The target is a helix-turn-helix transcriptional regulator.

Target sequence: MDNRLKELRKQNGISLKKLSQKLNELYGVTVSDSQLSYYENGKRSPRNGKVWIYLATFFNVPVGYLLGYQDDQKVYDSRSSPHSQKNLDFLKDIEEVKKIKTDTLIALEFIEHICSRLSQYEVVKPDSYASDIENILDTLLDFLSDLERIEDSLTK

Starting minibinder: MPDEDDEKRFRILIAVIDYLFDVYFEPDGEPPPGIDPEVVEFLRELFKDEKGREQLMILKRVLVRMLKLYPAPELLEYVEEEYKRYQ

This is the structural model for those sequences.
Amino acid sequence: MDNRLKELRKQNGISLKKLSQKLNELYGVTVSDSQLSYYENGKRSPRNGKVWIYLATFFNVPVGYLLGYQDDQKVYDSRSSPHSQKNLDFLKDIEEVKKIKTDTLIALEFIEHICSRLSQYEVVKPDSYASDIENILDTLLDFLSDLERIEDSLTK
Amino acid sequence: MPDEDDEKRFRILIAVIDYLFDVYFEPDGEPPPGIDPEVVEFLRELFKDEKGREQLMILKRVLVRMLKLYPAPELLEYVEEEYKRYQ
């Protein structure tokens, strides 16, 4: 099972039809009960990620928890694998690796700035948004770590 | 074959980036429901100048490069198609 949508829905005692109605009532989002069935059974993903944000908000859990990446509702720093598959043909040029590293560092600083400011505004739902931002930081840090390893291999 | 845990992490990243792009490119539209209005206002203020826009474009560029290093072809296709209008 790729996500926790079915589990969360059943724990809340809500049918697919009622969940579809609630998403529309609360968030103005049109997602049919058939689409929700496909999502919860892992047969289809939404075209964009915003549907998962609305669902996570409805169930008051982080998106990472809903998607099955995390074991609980708090920030989860553990990674299940250190990216077991990599396409190294893309990163043969050390100057390209350095450019990507620079961009990644700028992205980290930007996300950290957002996270710092969000801690002032999310008193009611701090775990949901803070956990998502921490997952992004961890993802970017893992990417930066891999870029550094690739750069080292190209230097030798 | 993409690692399922990596794919889920990327879906979280994509979901958040999609939201940031909507806030930036639809500043006069209705904010997505379920987000604190103070957060929406903060993000809109952050994106008023060219630095906010530039940082958002850098974040998108990093996402694309990440999806090329850790191949997730379905997600890369989505990202490349969905974000064409922002280039």

All structures and effects here come from a prediction model, not from measurement, and real binding may differ.

We begin in the binder's first helix with p.Val16Ile and p.Asp22Pro. Val16 rests on the target's Asp132 and Ile136, while Asp22 forms a salt bridge with its Lys50. For this mutant, the predicted strength of binding shrinks sharply. Ile16 keeps only Ile136, Pro22 loses touch, and the binder shifts. Proline probably both removes a useful charge and distorts the helix. Our starting sequence remains the working design.

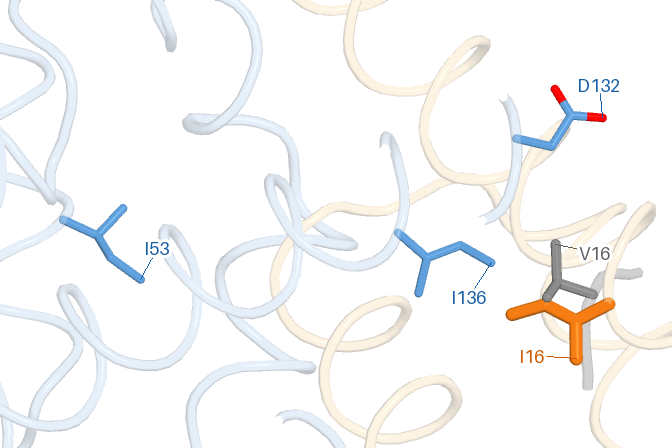
Here is p.Val16Ile near target Ile53, Asp132 and Ile136, with the old side chain gray, the new one orange and the target blue. Throughout, dashed lines are the polar contacts of just the one model drawn; the text follows the consensus of the predictions, so the two can differ.

Now take p.Arg9Phe and p.Phe42Leu. Arg9, in helix 1, hydrogen-bonds to target Tyr69 and Thr139 and pairs with Asp142; Phe42, in helix 2, lies against Arg117 and Tyr121. In silico, these changes should lower affinity greatly. The binder moves, leaving Phe9 on Thr139 alone and Leu42 on Arg117 and Leu118. A phenyl ring cannot supply arginine's polar network, a likely cause.

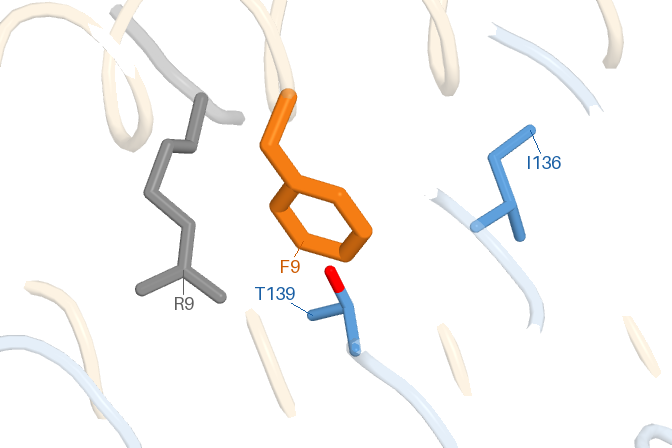
We see p.Arg9Phe by target Ile136 and Thr139, with the old binder overlaid on the new pose.

Next come p.Glu38Leu in helix 2 and p.Gln55Leu in helix 3, where the original residues touch target Tyr121 and Phe110, respectively. Should the binder carry both, its predicted affinity will hold roughly steady. Leu38 loses its contact, Leu55 keeps Phe110, and the binder's Leu59 gains target Ala107 and Phe110. Gain and loss may cancel, and we adopt neither change.

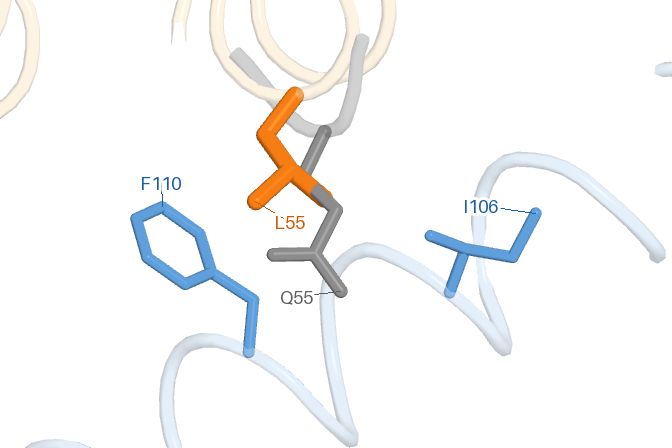
This is p.Gln55Leu beside target Ile106 and Phe110.

Back in helix 1, we try p.Phe10Thr and p.Ile12Ser. Phe10 leans on target Thr139, and Ile12 nestles among Val63, Gly64 and Tyr69. With this pair, the modelled hold on the target loosens drastically. The binder repositions, Thr10 finds no stable partner, and Ser12 hydrogen-bonds to Asp132 and Asn135. Those bonds apparently cannot repay the lost hydrophobic packing.

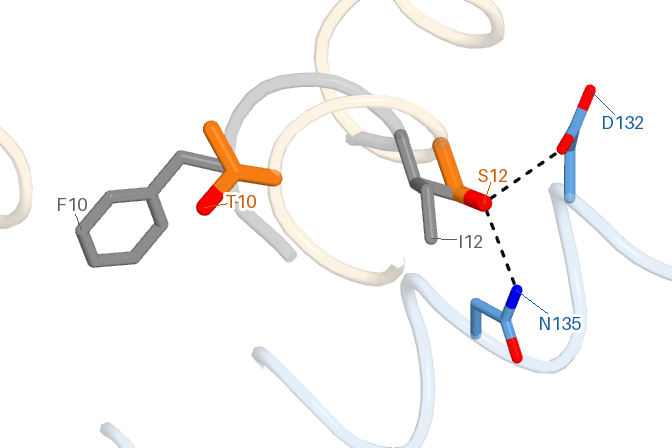
Target Asp132 and Asn135 accompany p.Ile12Ser and p.Phe10Thr, with the old binder superimposed.

Consider p.Leu13Ile and p.Ile58Phe. Leu13, in helix 1, meets target Ile136, and Ile58, in helix 3, meets Asp103 and Ile106. For this mutant, the computed strength of binding shrinks. Both keep their partners and Ile13 adds Thr139, although the binder's Leu46 leaves target Phe110. Side-chain shape may matter, but the contacts offer no clear explanation.

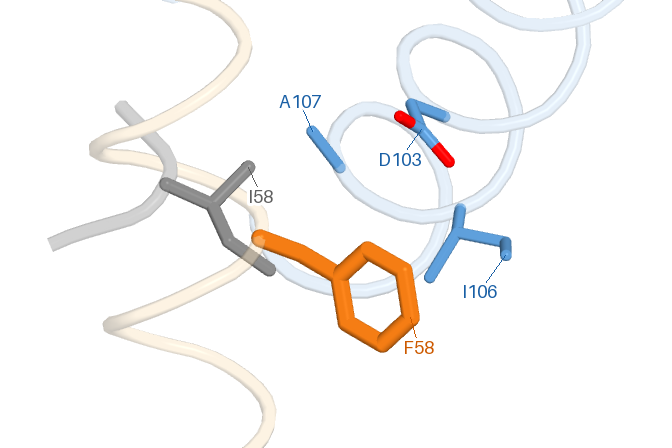
Here p.Ile58Phe sits near target Asp103, Ile106 and Ala107.

Another mutant combines p.Ala15Leu and p.Leu59Ile. Ala15, in helix 1, sits against target Ile53; Leu59, in helix 3, only grazes Ala107 and Ile111. In silico, the combination should lower affinity steeply. Leu15 adds Tyr54, and Ile59 settles against Ala107, Phe110 and Ile111, but the binder is displaced and its Leu46 loses target Phe110. Perhaps leucine is too bulky for alanine's place.

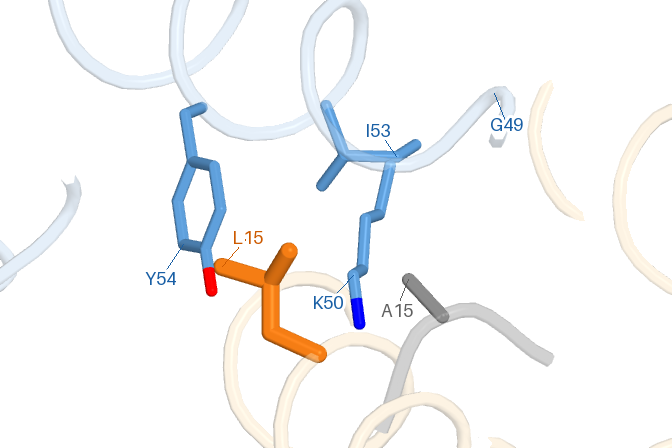
We see p.Ala15Leu among target Gly49, Lys50, Ile53 and Tyr54.

We turn to p.Asp36Glu and p.Gln55Ile. Asp36, in the loop before helix 2, brushes target Tyr121, while Gln55 rests on Phe110. Should the binder carry these, its predicted affinity will rise. Glu36 reaches lightly toward Val123, Ser128, Tyr129 and Ala130, and Ile55 keeps Phe110. The binder's Glu38 gains target Val123, and its Leu59 gains Ala107 and Phe110. Isoleucine plausibly suits that aromatic ring, but leucine brought similar packing without a net gain, so the longer loop residue may matter too. This becomes our working design.

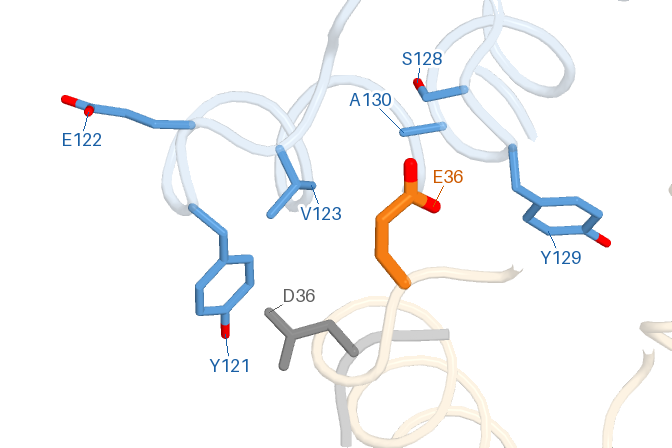
This is p.Asp36Glu near target Tyr121, Val123, Ser128, Tyr129 and Ala130.

On that background, we make p.Tyr19Gln and p.Arg61His. Tyr19, in helix 1, contacts target Tyr129, and Arg61, in helix 3, forms a salt bridge with Asp103. With both changes, the modelled hold tightens. Gln19 spans Ile53 and Tyr129, while His61 has no lasting contact. The binder's Ile12 gains target Ile136, and its Asp22 pairs with Lys50 again. Slimmer glutamine may let helix 1 seat better, though we cannot separate the changes. Both join the working design.

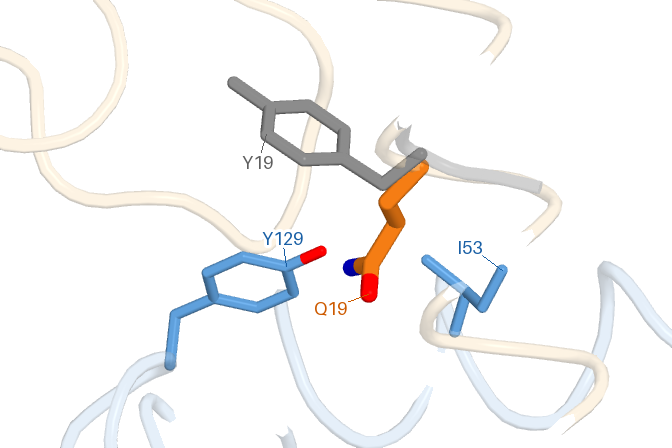
Target Ile53 and Tyr129 appear with p.Tyr19Gln, the old binder overlaid.

Now come p.Asp6Glu and p.Ile55His. Asp6, early in helix 1, has no regular partner, and Ile55 lies on target Phe110. For this mutant, the predicted strength of binding shrinks. Glu6 remains unengaged and His55 keeps Phe110, but the binder's Glu4 and Glu7 let go of the target's N-terminus. Polar histidine may suit the ring less well than isoleucine does.

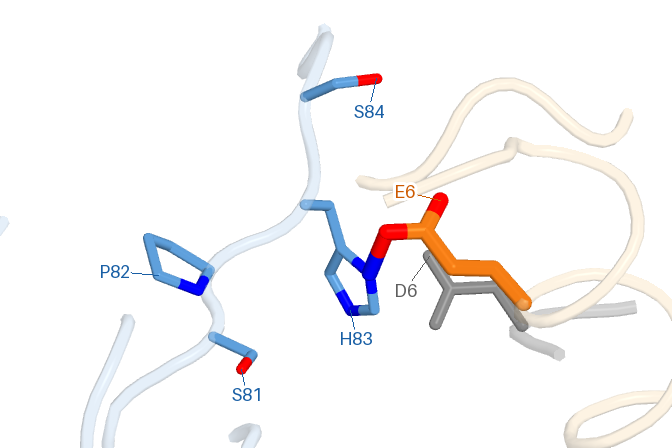
Here is p.Asp6Glu with target Ser81, Pro82, His83 and Ser84.

Take p.Arg11Tyr and p.Glu77Asp. Arg11, in helix 1, touches target Met1, while Glu77, in helix 4, forms a salt bridge with Arg47. In silico, this pair should weaken affinity considerably. Tyr11 moves onto Ile53 and Val63, Asp77 loses the bridge, and the binder shifts away from Met1 and Asp2. Aspartate may be too short, and tyrosine may pull helix 1 out of position.

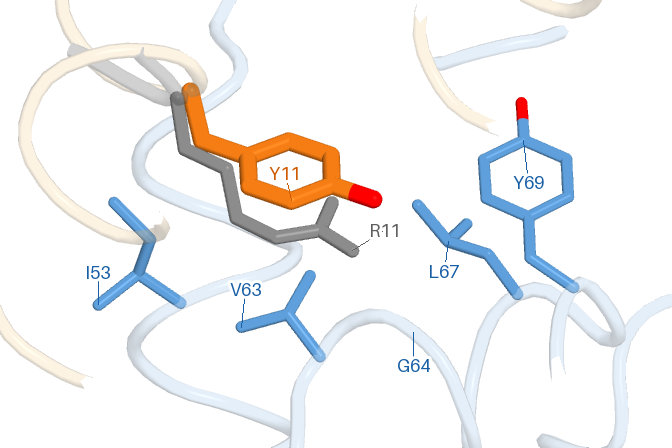
We see p.Arg11Tyr by target Ile53, Val63, Gly64, Leu67 and Tyr69, with the old binder superimposed.

Within helix 1, we pair p.Arg11Ile with p.Val16Leu. Arg11 contacts target Met1, and Val16 now fits against Asp132, Ile133 and Ile136. Should the binder carry this pair, its computed affinity will fall. Ile11 takes up Val63, Leu16 lies on Tyr129 and Ile136, and contacts with the target's N-terminus fade. Like isoleucine earlier, leucine at 16 loses Asp132, suggesting a site sized for valine.

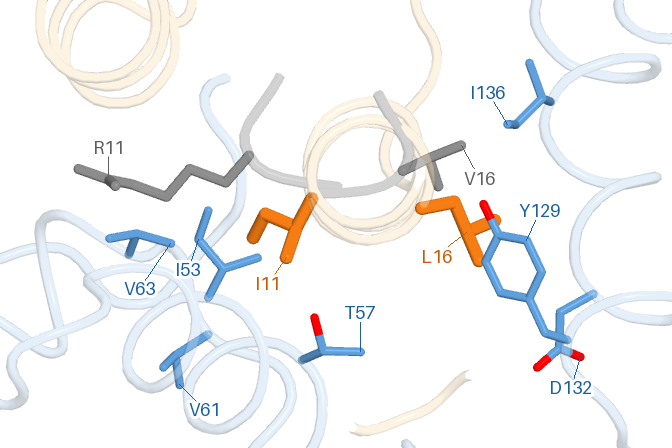
This view shows p.Val16Leu and p.Arg11Ile near target Val63, Tyr129, Asp132 and Ile136.

Next are p.Phe10Arg and p.Glu82Pro. Phe10 rests on target Thr139, and Glu82, in helix 4, pairs with Lys50. With these changes, the predicted hold loosens severely. The model cannot place the binder reliably, so we have no new contacts to interpret. Replacing a ring with a charge and putting proline in a helix could each be responsible.

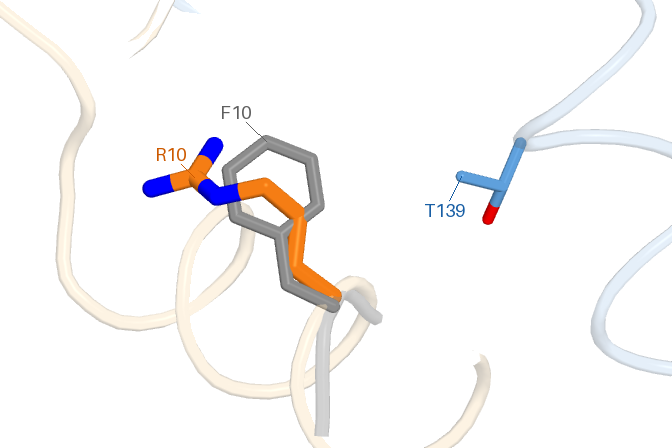
Target Thr139 appears with p.Phe10Arg, the mutant laid onto the earlier pose.

In helix 2, we try p.Val39Asn and p.Phe47Ala. Val39 sits against target Leu118 and Tyr129, and Phe47 against Phe110. For this mutant, the expected strength of binding shrinks dramatically. Asn39 retains only Leu118, and Ala47 no longer reaches the target. This hydrophobic surface probably tolerates a polar amide or a missing ring poorly, despite new packing elsewhere.

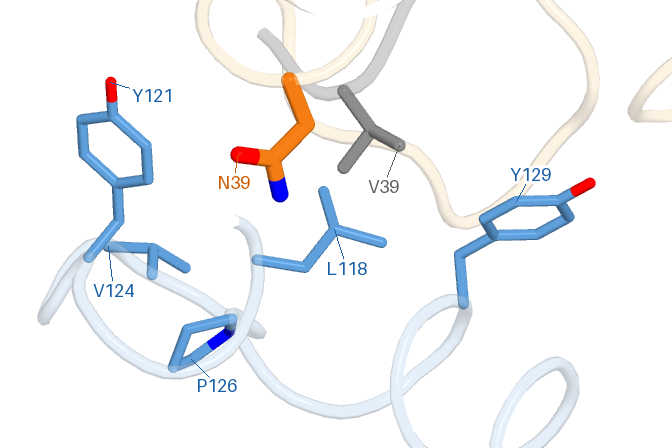
Here is p.Val39Asn among target Leu118, Tyr121, Val124, Pro126 and Tyr129.

Consider p.Ile12Thr with p.Leu43Met. Ile12 touches target Gly64, Tyr69, Asp132 and Ile136, while Leu43, in helix 2, meets Ile114. In silico, these should reduce affinity by a wide margin. Met43 keeps Ile114 and adds Tyr129, but Thr12 merely skims Asn135 as the binder moves. Together with the serine mutant, this suggests that position 12 needs hydrophobic bulk.

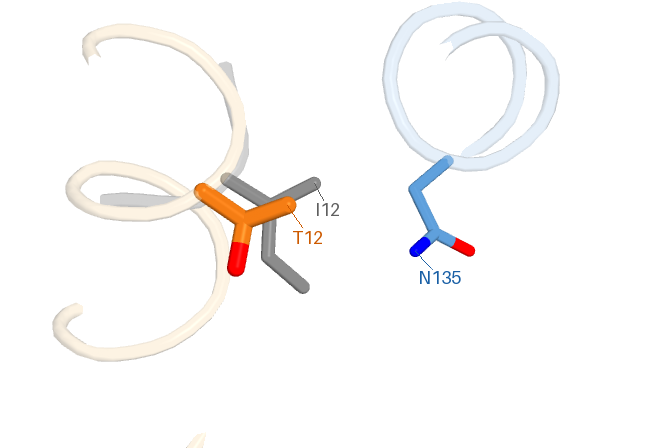
We see p.Ile12Thr beside target Asn135, with the old binder overlaid.

Near the start of helix 1, we make p.Glu7Met and p.Arg11Pro. Both original residues touch target Met1, and Glu7 also hydrogen-bonds to Ser45. Should the binder carry both changes, its predicted affinity will fall. Met7 just brushes Ser78, Pro11 meets Ile53, and the binder shifts. All three replacements of Arg11 give up Met1 for other hydrophobic partners, apparently a poor trade, though none comes alone.

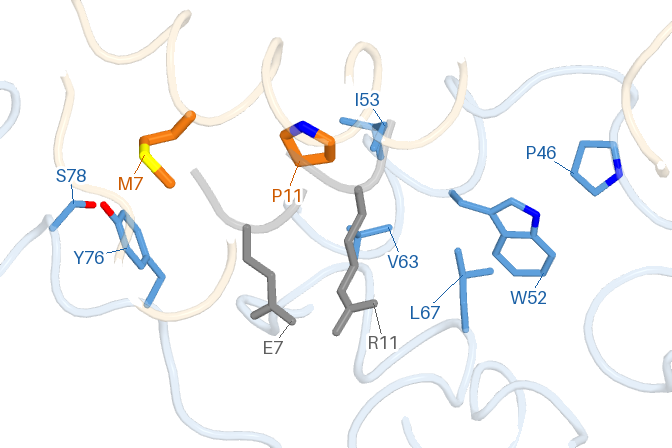
This is p.Arg11Pro with p.Glu7Met, near target Pro46, Trp52, Ile53 and Ser78.

We move to p.Leu69Asn and p.Arg85Tyr. Leu69, ending helix 3, lies against target Phe143 and Ile150 and makes a backbone hydrogen bond with Asn87. Arg85, in helix 4, scarcely reaches Lys50. With this pair, the computed hold loosens greatly. The binder slides, Asn69 only grazes Phe90, and Tyr85 has no partner. Losing leucine's hydrophobic anchor seems the likelier cause.

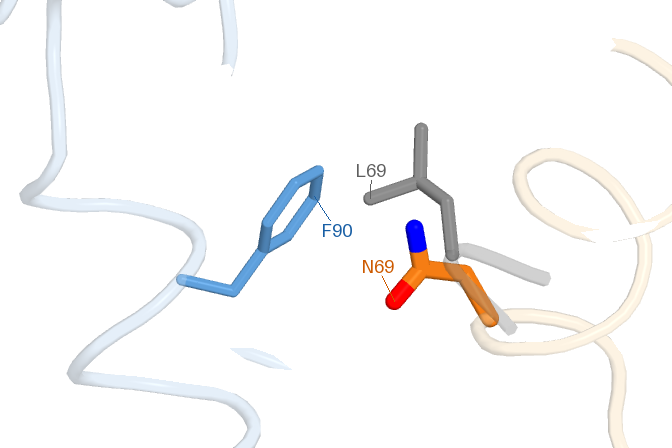
Target Phe90 appears with p.Leu69Asn, the old binder superimposed.

Now take p.Lys8Trp and p.Ile58Leu. Lys8, in helix 1, touches target Met1, Leu67 and Tyr69 and hydrogen-bonds to the backbone of Asp2 and Leu67. Ile58 rests on Asp103 and Ile106. For this mutant, the modelled strength of binding shrinks. Leu58 keeps both partners, whereas Trp8 holds none and the binder shifts. A rigid indole presumably cannot mimic lysine's flexible chain and charged tip.

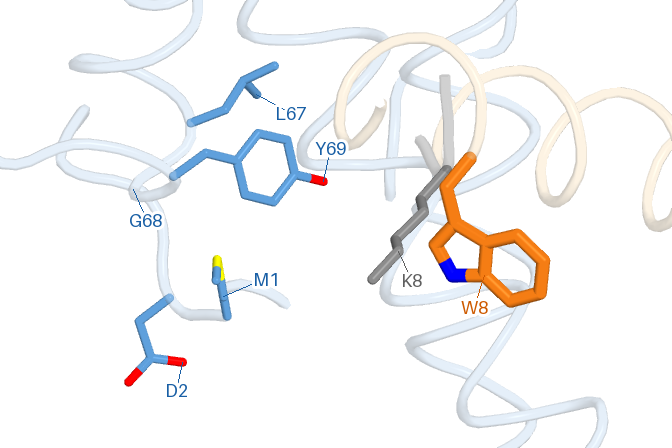
Here is p.Lys8Trp by target Met1, Asp2, Leu67, Gly68 and Tyr69.

Then we pair p.Glu38Leu with p.Tyr78Arg. Glu38 has no stable contact in the working design, and Tyr78, in helix 4, lies on target Asn48 and Gly49. In silico, the pair should lower affinity substantially. Leu38 hardly reaches Tyr121, Arg78 disengages, and the binder moves. Since Leu38 appeared in a roughly neutral mutant earlier, suspicion falls on Arg78, which lacks the ring and may be repelled by target Arg47 and Lys50.

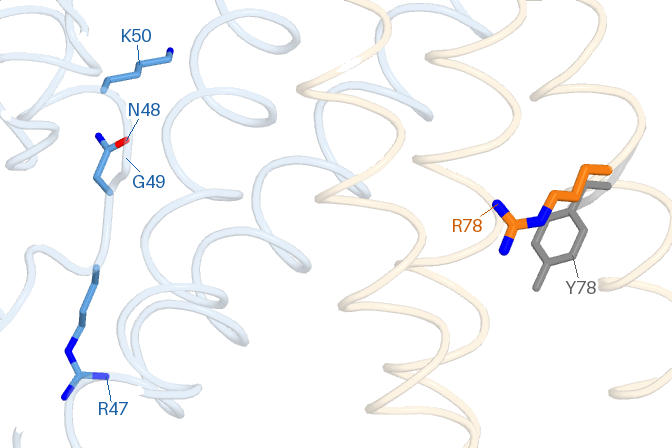
We see p.Tyr78Arg near target Arg47, Asn48, Gly49 and Lys50.

The best design overall carries p.Tyr19Gln, p.Asp36Glu, p.Gln55Ile and p.Arg61His. It is predicted to bind far better than the start, with a confidently modelled interface.

Its sequence: MPDEDDEKRFRILIAVIDQLFDVYFEPDGEPPPGIEPEVVEFLRELFKDEKGREILMILKHVLVRMLKLYPAPELLEYVEEEYKRYQ

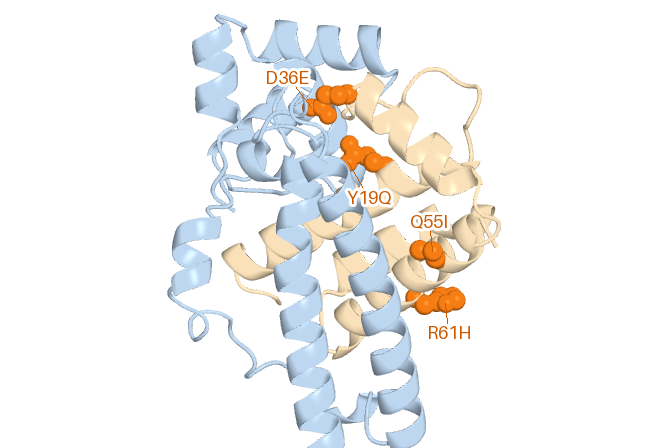
The final complex shows the target in pale blue, the binder in pale orange and the changed side chains as orange spheres.

So what does this target want? With the caution that every change comes in a pair, the predictions favor closely fitted hydrophobic side chains. In the binder's first helix, that means Phe10 on target Thr139, Ile12 and Val16 against Ile136, and small Ala15 by Ile53. Further along, binder Val39 covers target Leu118 and Tyr129, Phe47 and Ile55 meet Phe110, Leu69 rests on Phe143 and Ile150, and Tyr78 lies over Asn48 and Gly49.

Around that packing, they favor polar groups with the right reach: binder Lys8 for the target backbone, Arg9 for Thr139 and Asp142, Glu77 for Arg47, and Asp22 and Glu82 for Lys50. Binder Gln19 and Glu36 both suit the neighborhood of target Tyr129, while the salt bridge from position 61 appears dispensable.

The predictions discourage proline within helices, small or polar replacements for hydrophobic anchors, extra bulk at binder positions 15 and 16, and giving up Arg11 or Lys8 near the target's N-terminus. New contacts seem to help only when the rest of the binder stays well seated.